Nanobody substitutions against a Bacillus benzoate catabolism regulator

The target was the anaerobic benzoate catabolism transcriptional regulator from Bacillus, or possibly one domain of it: MASKEFGLYIKILREEKGFHSQRALSSKIGVSNATIARIERGETSASYETLCKMADVFSIDYRDLVDKQDSFEEPKEMTLHEKLKMLNEGQLRKINQLLDELLKGK

The starting binder was this nanobody (VHH): DVQLVESGGGLVQPGGSLRLSCAASGFTFSDYYMGWFRQAPGKEREFIGTINGAGNPFWYAVSEKGRFTISRDNSKNTLYLQMNSLRPEDTAVYYCARISLEDDDDGSFYWGQGTLVTVSS

Folding the sequences together gives this model.
Amino acid sequence: MASKEFGLYIKILREEKGFHSQRALSSKIGVSNATIARIERGETSASYETLCKMADVFSIDYRDLVDKQDSFEEPKEMTLHEKLKMLNEGQLRKINQLLDELLKGK
Amino acid sequence: DVQLVESGGGLVQPGGSLRLSCAASGFTFSDYYMGWFRQAPGKEREFIGTINGAGNPFWYAVSEKGRFTISRDNSKNTLYLQMNSLRPEDTAVYYCARISLEDDDDGSFYWGQGTLVTVSS
């Protein structure tokens, strides 16, 4: 899902890299200004192609942008207790098995 | 009129600490993300970190993680930057910024005038 947090990240990043307007960035990478605006408002995710183009003009590794977008679109962090409540019986048995192994003289 | 006035800059020795303040007026302070940036002589403006309207830090630049802390006091319309373990390379003019999530390019960032921090022995 698109993220306002990723949109804000892109807005700050382009400013840091010298793209002081959405149009400056969109013109440089050859996408519409509306595309950049929607990404920054968190209304749409950036496509892989758009991320690669941004990375190129920012002189950074595209994988850093991909990883950043993915991190903001992951489920919010849950406590261990909350995570355990979401598991079915089979999953709980597997977790308990792992815990038993970790606790054996290790 | 929107105004952002940074203060607290000055000369500090390496390893020292400094707290910057940014007094905000002319807008509903708690409605906006706020951020800190810096610009060293001859360099591009560099992002430090940002904080949401509720006072929860959103994101710090990786290089500054652990040394700098952003906070705000919405009752005083003031943004803070606590800087610890200062190094000569932290010498720069420090700017606070109001950050809008709107798609209006003219209103996305509003900058203060800056406060100079010099880290030197």

The site was a helical surface where the target's L8, Y9 and I12 lay among charged residues such as E5, K11, E15 and E16. The nanobody covered it with all three CDR loops and its framework residues F37, F47 and W111. Numbering is sequential along each chain and follows no antibody scheme. All structures and binding effects here were computed, not measured.

1. The first round combined N56->R in CDR2 with L101->S in CDR3. N56 had no stable contact, while L101 rested on target L8. The pair was predicted to strengthen binding and became the current lead. Neither new residue held a steady contact, but the pose shifted. The binder gained backbone hydrogen bonds from I99 and S108 to target K11 and from G107 to target R14, while losing others, including D105's bond to target Q22. Removing the leucine may have let CDR3 settle differently, though the two substitutions were not separated.

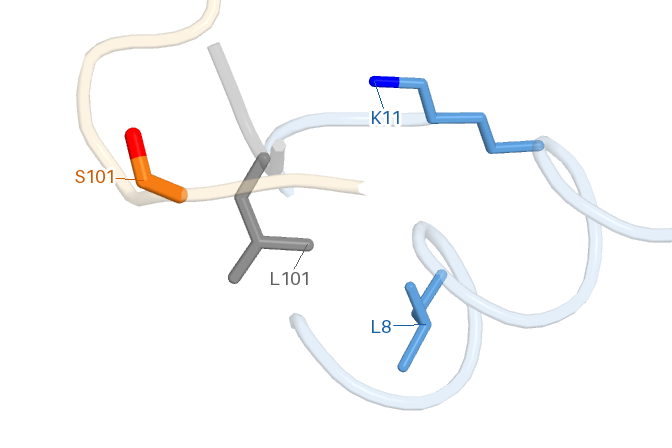
L101->S near target L8 and K11, with the old side chain gray, the new one orange and target residues blue. Each close-up shows one of several predicted models, with close polar atoms joined by dashes; the text goes by what most predictions agree on, which may be fewer bonds.

2. Next came W59->Y in CDR2 and D104->Q in CDR3. W59 lay against target L8 and Y9, and D104 grazed target R41. This design was predicted to bind better, so both substitutions were carried forward. Y59 kept only target Y9, and Q104 had no lasting partner. Elsewhere, binder S100 and the S101 backbone formed hydrogen bonds to target K4, and D105 leaned on target R41. The benefit may have come indirectly, through a better seated CDR3.

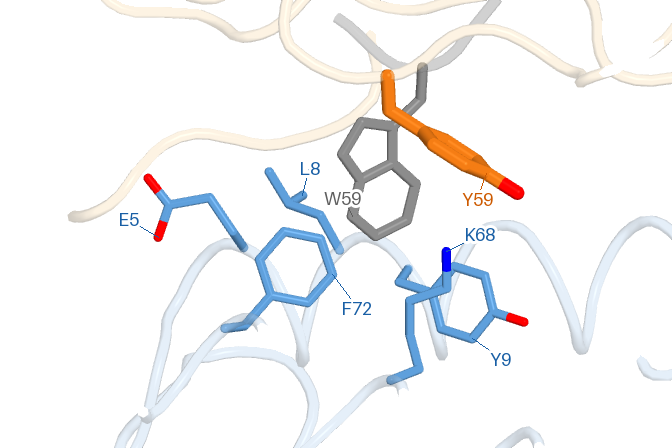
W59->Y with target E5, L8, Y9, K68 and F72.

3. D105->R and F109->M both altered CDR3. D105 formed a salt bridge with target K11 and touched R41, though it sat near the like-charged E40; F109 covered target K11, I12 and E15. The variant was predicted to bind far more weakly. In a shifted pose, R105 made no steady contact, M109 missed target E15, and binder F47 left target E16. Arginine probably suited the nearby positive charges poorly, and methionine offered less surface than the ring.

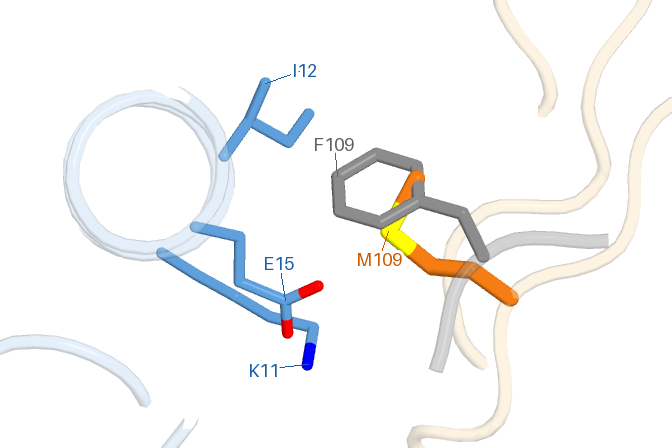
F109->M with target K11, I12 and E15, the old binder laid onto the new pose.

4. This round paired Y33->F in CDR1 with F58->R in CDR2. Both original rings touched target L8, and F58 also met target E5. The change was expected to hurt. F33 stayed on target L8, while R58 gave it up and formed a salt bridge with target E5. The pose moved, and binder S100 and S101 lost their bonds to target K4. The new charge pair apparently did not cover these losses.

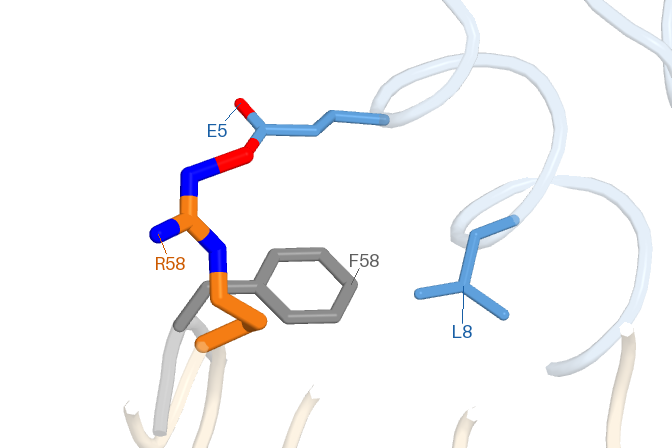
F58->R beside target E5 and L8.

5. Y33->H was tried with T50->V in CDR2. Y33 sat on target L8, and T50 only brushed target I12. Together they were predicted to be very harmful. H33 still met target L8, and V50 reached both L8 and I12, but CDR3 lost its bonds to target K4 and its contact with R41. Extra nonpolar contact at the center seemingly could not offset a looser loop.

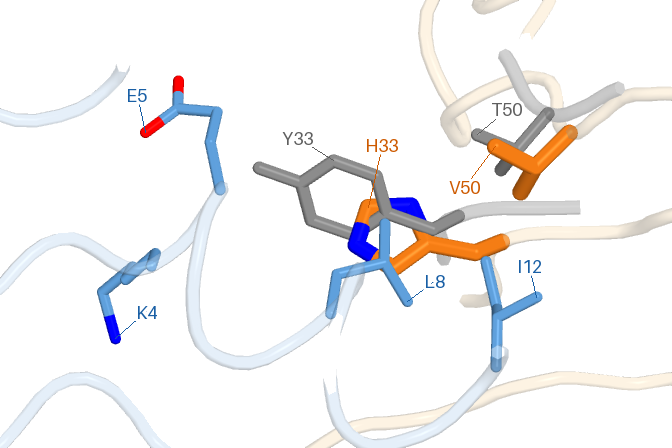
Y33->H and T50->V with target K4, E5, L8 and I12.

6. Y33->N and S100->D replaced the ring on target L8 and the CDR3 serine bonded to target K4. Binding was predicted to weaken sharply. N33 scarcely reached target L8, and D100 only skimmed target K11. As the pose shifted, binder D103 gained salt bridges to target K11 and R14, but I99 and D105 lost their bonds to that lysine. The small amide was probably a poor cover for leucine, and the added acid may have rearranged CDR3.

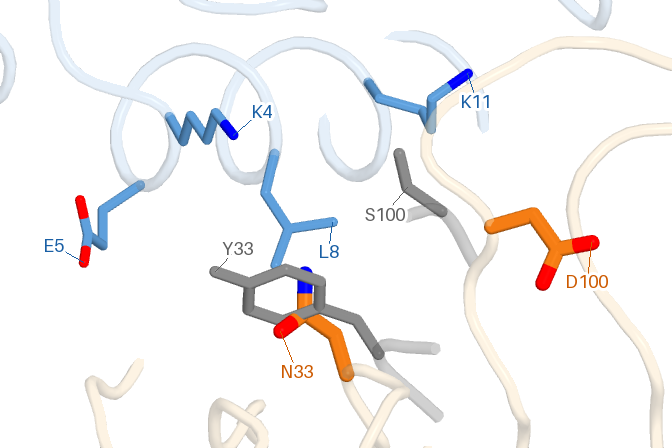
Y33->N and S100->D with target K4, E5, L8 and K11.

7. S108->W and F109->R changed neighbors in CDR3. The S108 backbone bonded to target K11, and F109 lay across target K11, I12 and E15. The result was predicted to bind much worse. It could not be placed reliably on the target, so its contacts were unknown. Added bulk and a positive charge beside target K11 were plausible causes.

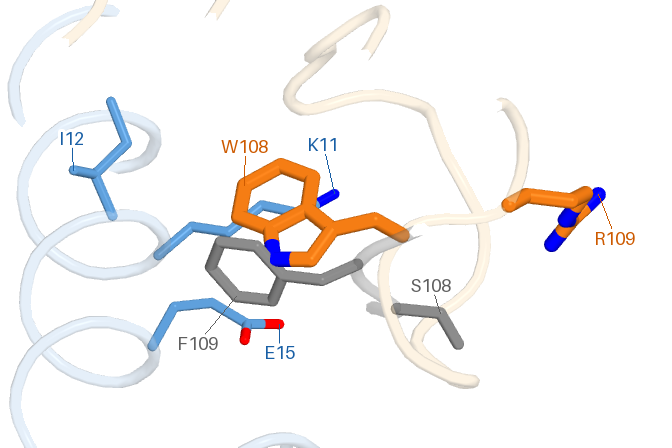
S108->W and F109->R with target K11, I12 and E15.

8. F58->H came with S100->E. In the current lead, F58 contacted target E5 and L8, and S100 hydrogen-bonded to target K4. These substitutions were expected to hurt badly, and no trustworthy pose emerged. Glutamate near a lysine might look attractive, but neither round with an acid at binder position 100 fared well, although each included a second change.

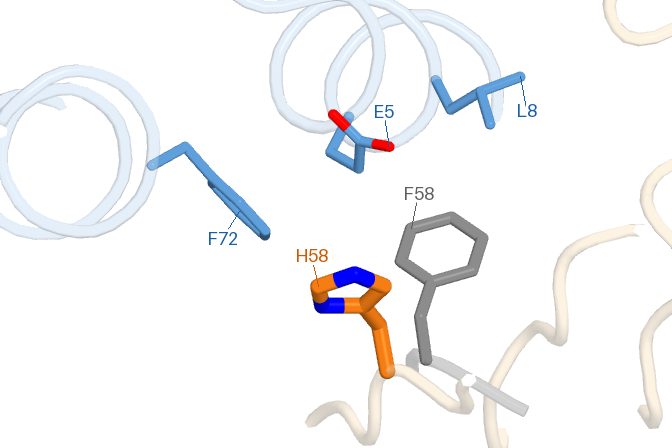
F58->H near target E5, L8 and F72.

9. M34->A changed a CDR1 residue with no regular target contact, while Y59->W restored tryptophan where tyrosine touched target Y9. The pair was predicted to be harmless but no real gain, and the current lead stayed. A34 remained off the interface, W59 touched target Y9 and I12, and binder S100 lost its bond to target K4. The gain and loss may have roughly canceled.

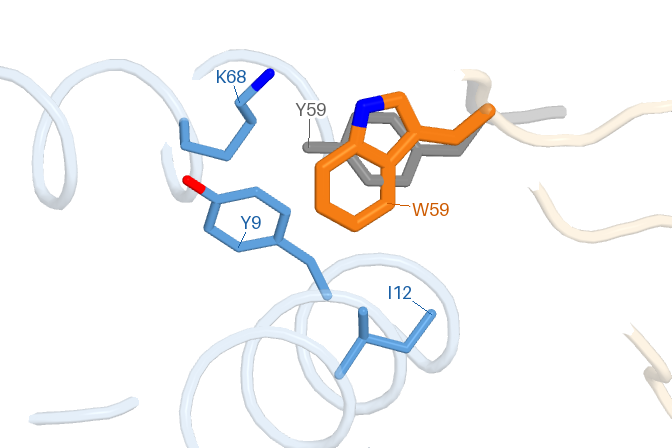
Y59->W with target Y9, I12 and K68.

10. Y59->W was then combined with S101->L. Y59 rested on target Y9, and the S101 backbone bonded to target K4. This version was predicted to bind much more weakly. W59 added target I12 and L101 lay on target K4 and L8, but the pose shifted, breaking bonds from binder I99 and D105 to target K11 and from S100 to target K4. Since tryptophan had been tolerated in round 9, leucine was the likelier cause.

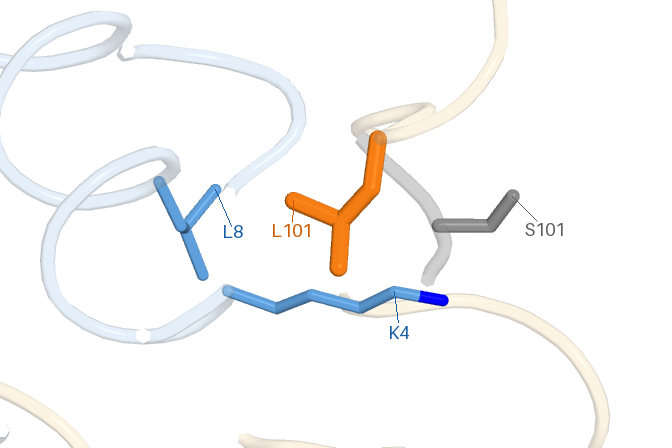
S101->L beside target K4 and L8.

11. G107->I and S108->T replaced CDR3 residues that made backbone hydrogen bonds to target R14 and K11, respectively. They were predicted to weaken binding greatly. No dependable pose was found. Both new side chains branch close to the backbone, which may have prevented the loop shape those bonds required.

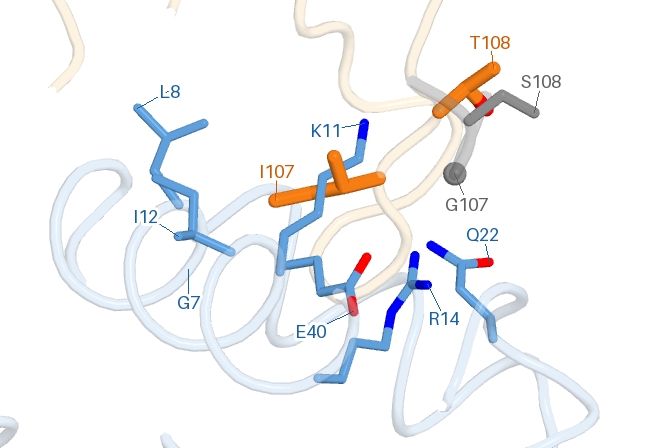
G107->I and S108->T laid onto the earlier design's pose, with target G7, L8, K11, I12, R14, Q22 and E40.

12. Y59->F removed the hydroxyl from the ring touching target Y9, and G107->D added a side chain where the backbone bonded to target R14. The combination was predicted to be harmful. F59 had no steady contact, and D107 only grazed target K11, R14 and H20 through Q22. CDR3 also lost its bonds to target K4 and its salt bridge to K11, again suggesting that the loop fitted best with glycine.

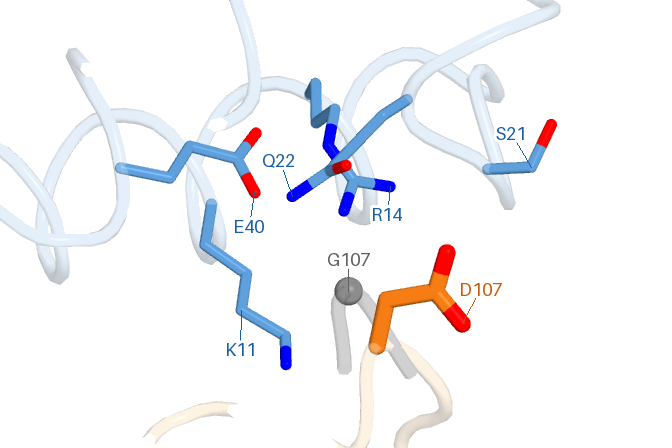
G107->D with target K11, R14, S21, Q22 and E40.

13. T50->Y and D105->W introduced large rings. T50 lightly touched target I12, while D105 paired with target K11 and lay against R41. The design was predicted to bind far worse. With no credible pose, there were no contacts to explain why, though crowding and removal of the salt bridge were reasonable suspects.

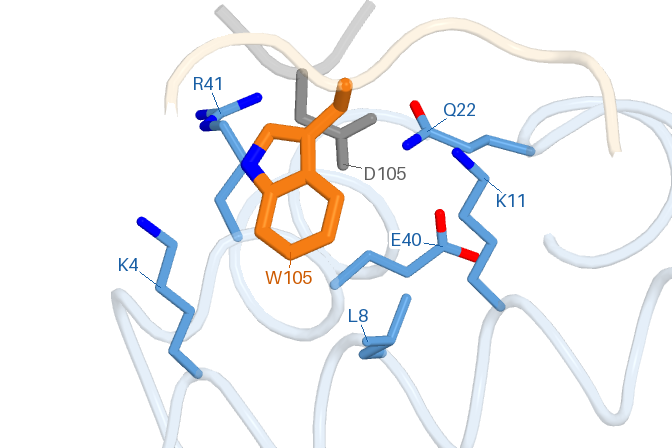
D105->W with target K4, L8, K11, Q22, E40 and R41.

14. Y59->V and E102->V replaced the ring on target Y9 and a CDR3 acid that just reached target K4. The two valines were expected to hurt. V59 lost steady contact, whereas V102 remained as marginal as the glutamate. Valine was probably too short for target Y9, though losing a negative charge near K4 could also have mattered.

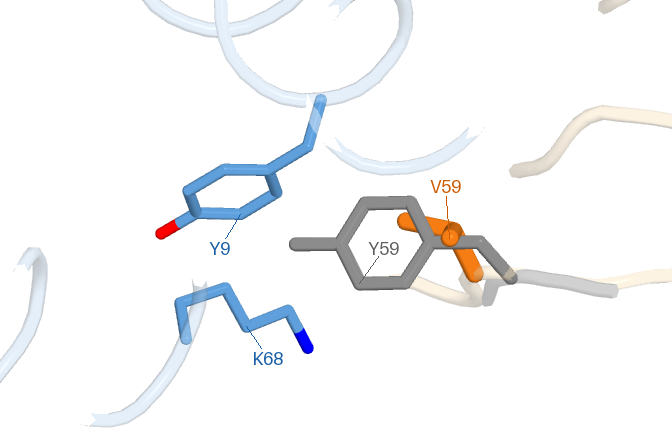
Y59->V near target Y9 and K68.

15. F58->V was paired with I99->V in CDR3. F58 lay on target E5 and L8; I99 touched target I12 and made a backbone bond to K11. The variant was predicted to bind more tightly and became the current lead. Both valines kept those contacts, and V99 added target L8. Binder T50 and Y59 now pressed on target I12, and R56, carried since round 1, formed a salt bridge with target E5. Smaller nonpolar side chains may have let the surfaces fit more closely.

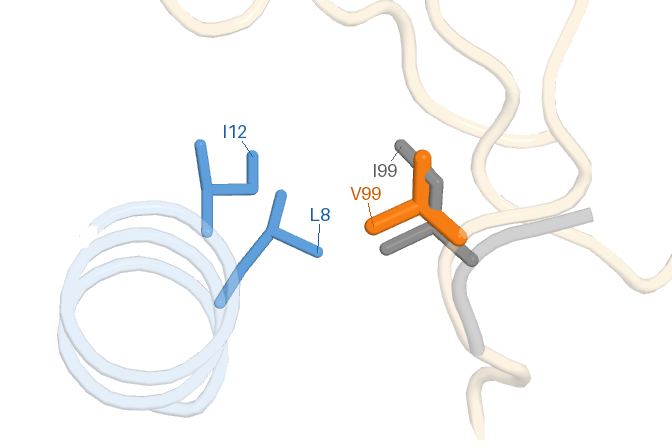
I99->V with target L8 and I12.

16. Y59->W and V99->L were made on that design. Y59 touched target Y9 and I12, while V99 touched target L8 and I12 and bonded to K11. Binding was predicted to weaken substantially. W59 spread onto target L8 and F72, but L99 kept only target L8. Binder T50 also left target I12, and V58 left target L8. Leucine may have fitted less well than the beta-branched valine or isoleucine, though tryptophan could have contributed.

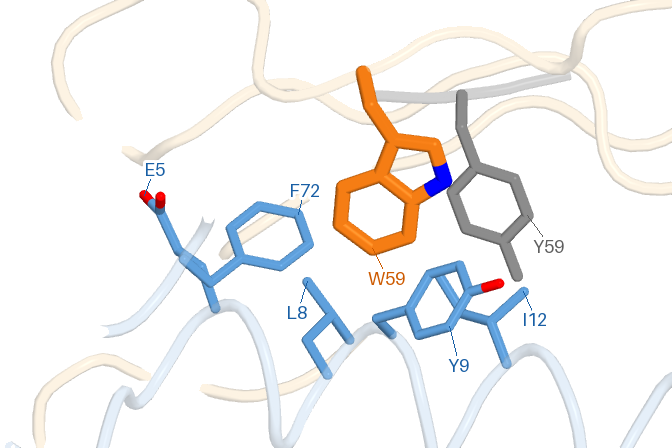
Y59->W with target E5, L8, Y9, I12 and F72.

17. Y59->W and S101->L were tried again, now with Y59 on target Y9 and I12 and the S101 backbone still bonded to target K4. The pair was predicted to be strongly harmful. W59 again added target L8 and F72, L101 kept the backbone bond, and binder V58 lost target L8. These modest contact changes did not explain so large a drop.

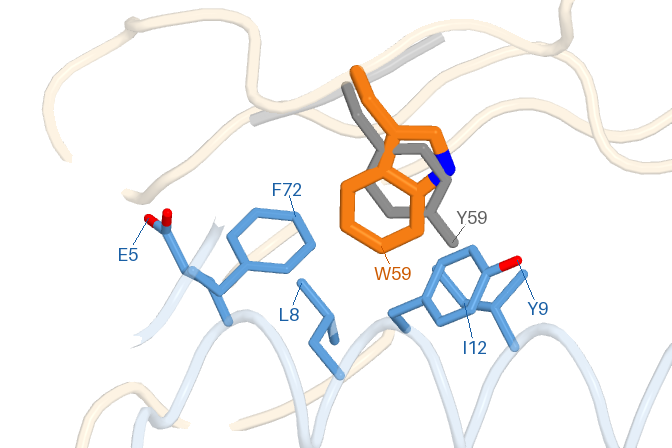
Y59->W among target E5, L8, Y9, I12 and F72.

18. D105->Y and G107->Q replaced the acid lying against target K11 and R41 and the glycine bonded to target R14. The variant was predicted to bind much more weakly. Y105 found no stable partner, and Q107 bonded to target K11 and Q22 instead of R14. Binder V99 lost its bond to target K11, and Y33 and F47 lost packing against target K4 and E16, respectively. The new bonds apparently could not replace the salt bridge and the original loop arrangement.

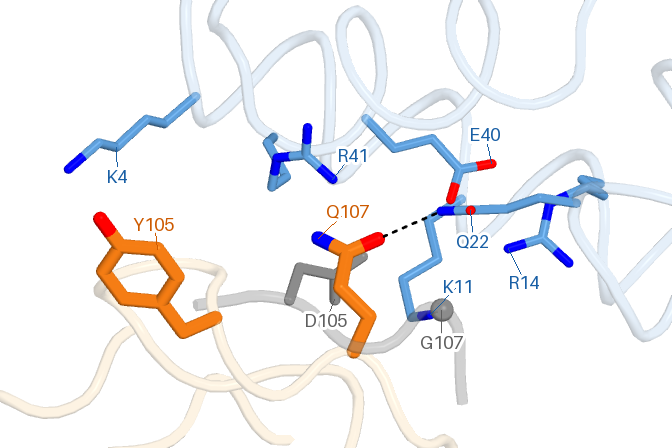
G107->Q and D105->Y with target K4, K11, R14, Q22, E40 and R41.

The best design came from round 15 and was predicted to bind far better than the start, with a confidently modelled interface. It carried N56->R, F58->V, W59->Y, I99->V, L101->S and D104->Q.

Its sequence was: DVQLVESGGGLVQPGGSLRLSCAASGFTFSDYYMGWFRQAPGKEREFIGTINGAGRPVYYAVSEKGRFTISRDNSKNTLYLQMNSLRPEDTAVYYCARVSSEDQDDGSFYWGQGTLVTVSS

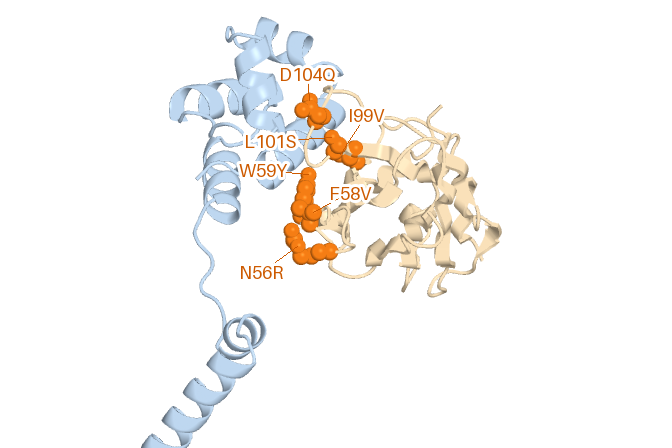
The whole final complex, with the target pale blue, the binder pale orange and side chains that differ from the start as orange spheres.

Overall, the predictions favored a close nonpolar fit over target L8, Y9 and I12. On the binder, that meant tyrosines at 33 and 59, compact valines at 58 and 99, and a small threonine at 50. Binder F37, F47, F109 and W111 supplied aromatic cover across target I12, E15 and E16. Because substitutions came in pairs, preferences at single positions remained inferences.

Around that patch, the predictions favored matched charges and small CDR3 residues. Binder R56 paired with target E5 and D105 with target K11, serines at 100 and 101 bonded to target K4, and V99, G107 and S108 made backbone bonds to target K11 and R14. The changes to avoid were replacing binder Y33, D105, G107 or F109, putting an acid at 100, and putting leucine at 99 or 101. Added contacts generally brought no predicted benefit when CDR3 lost its bonds to target K4 or K11.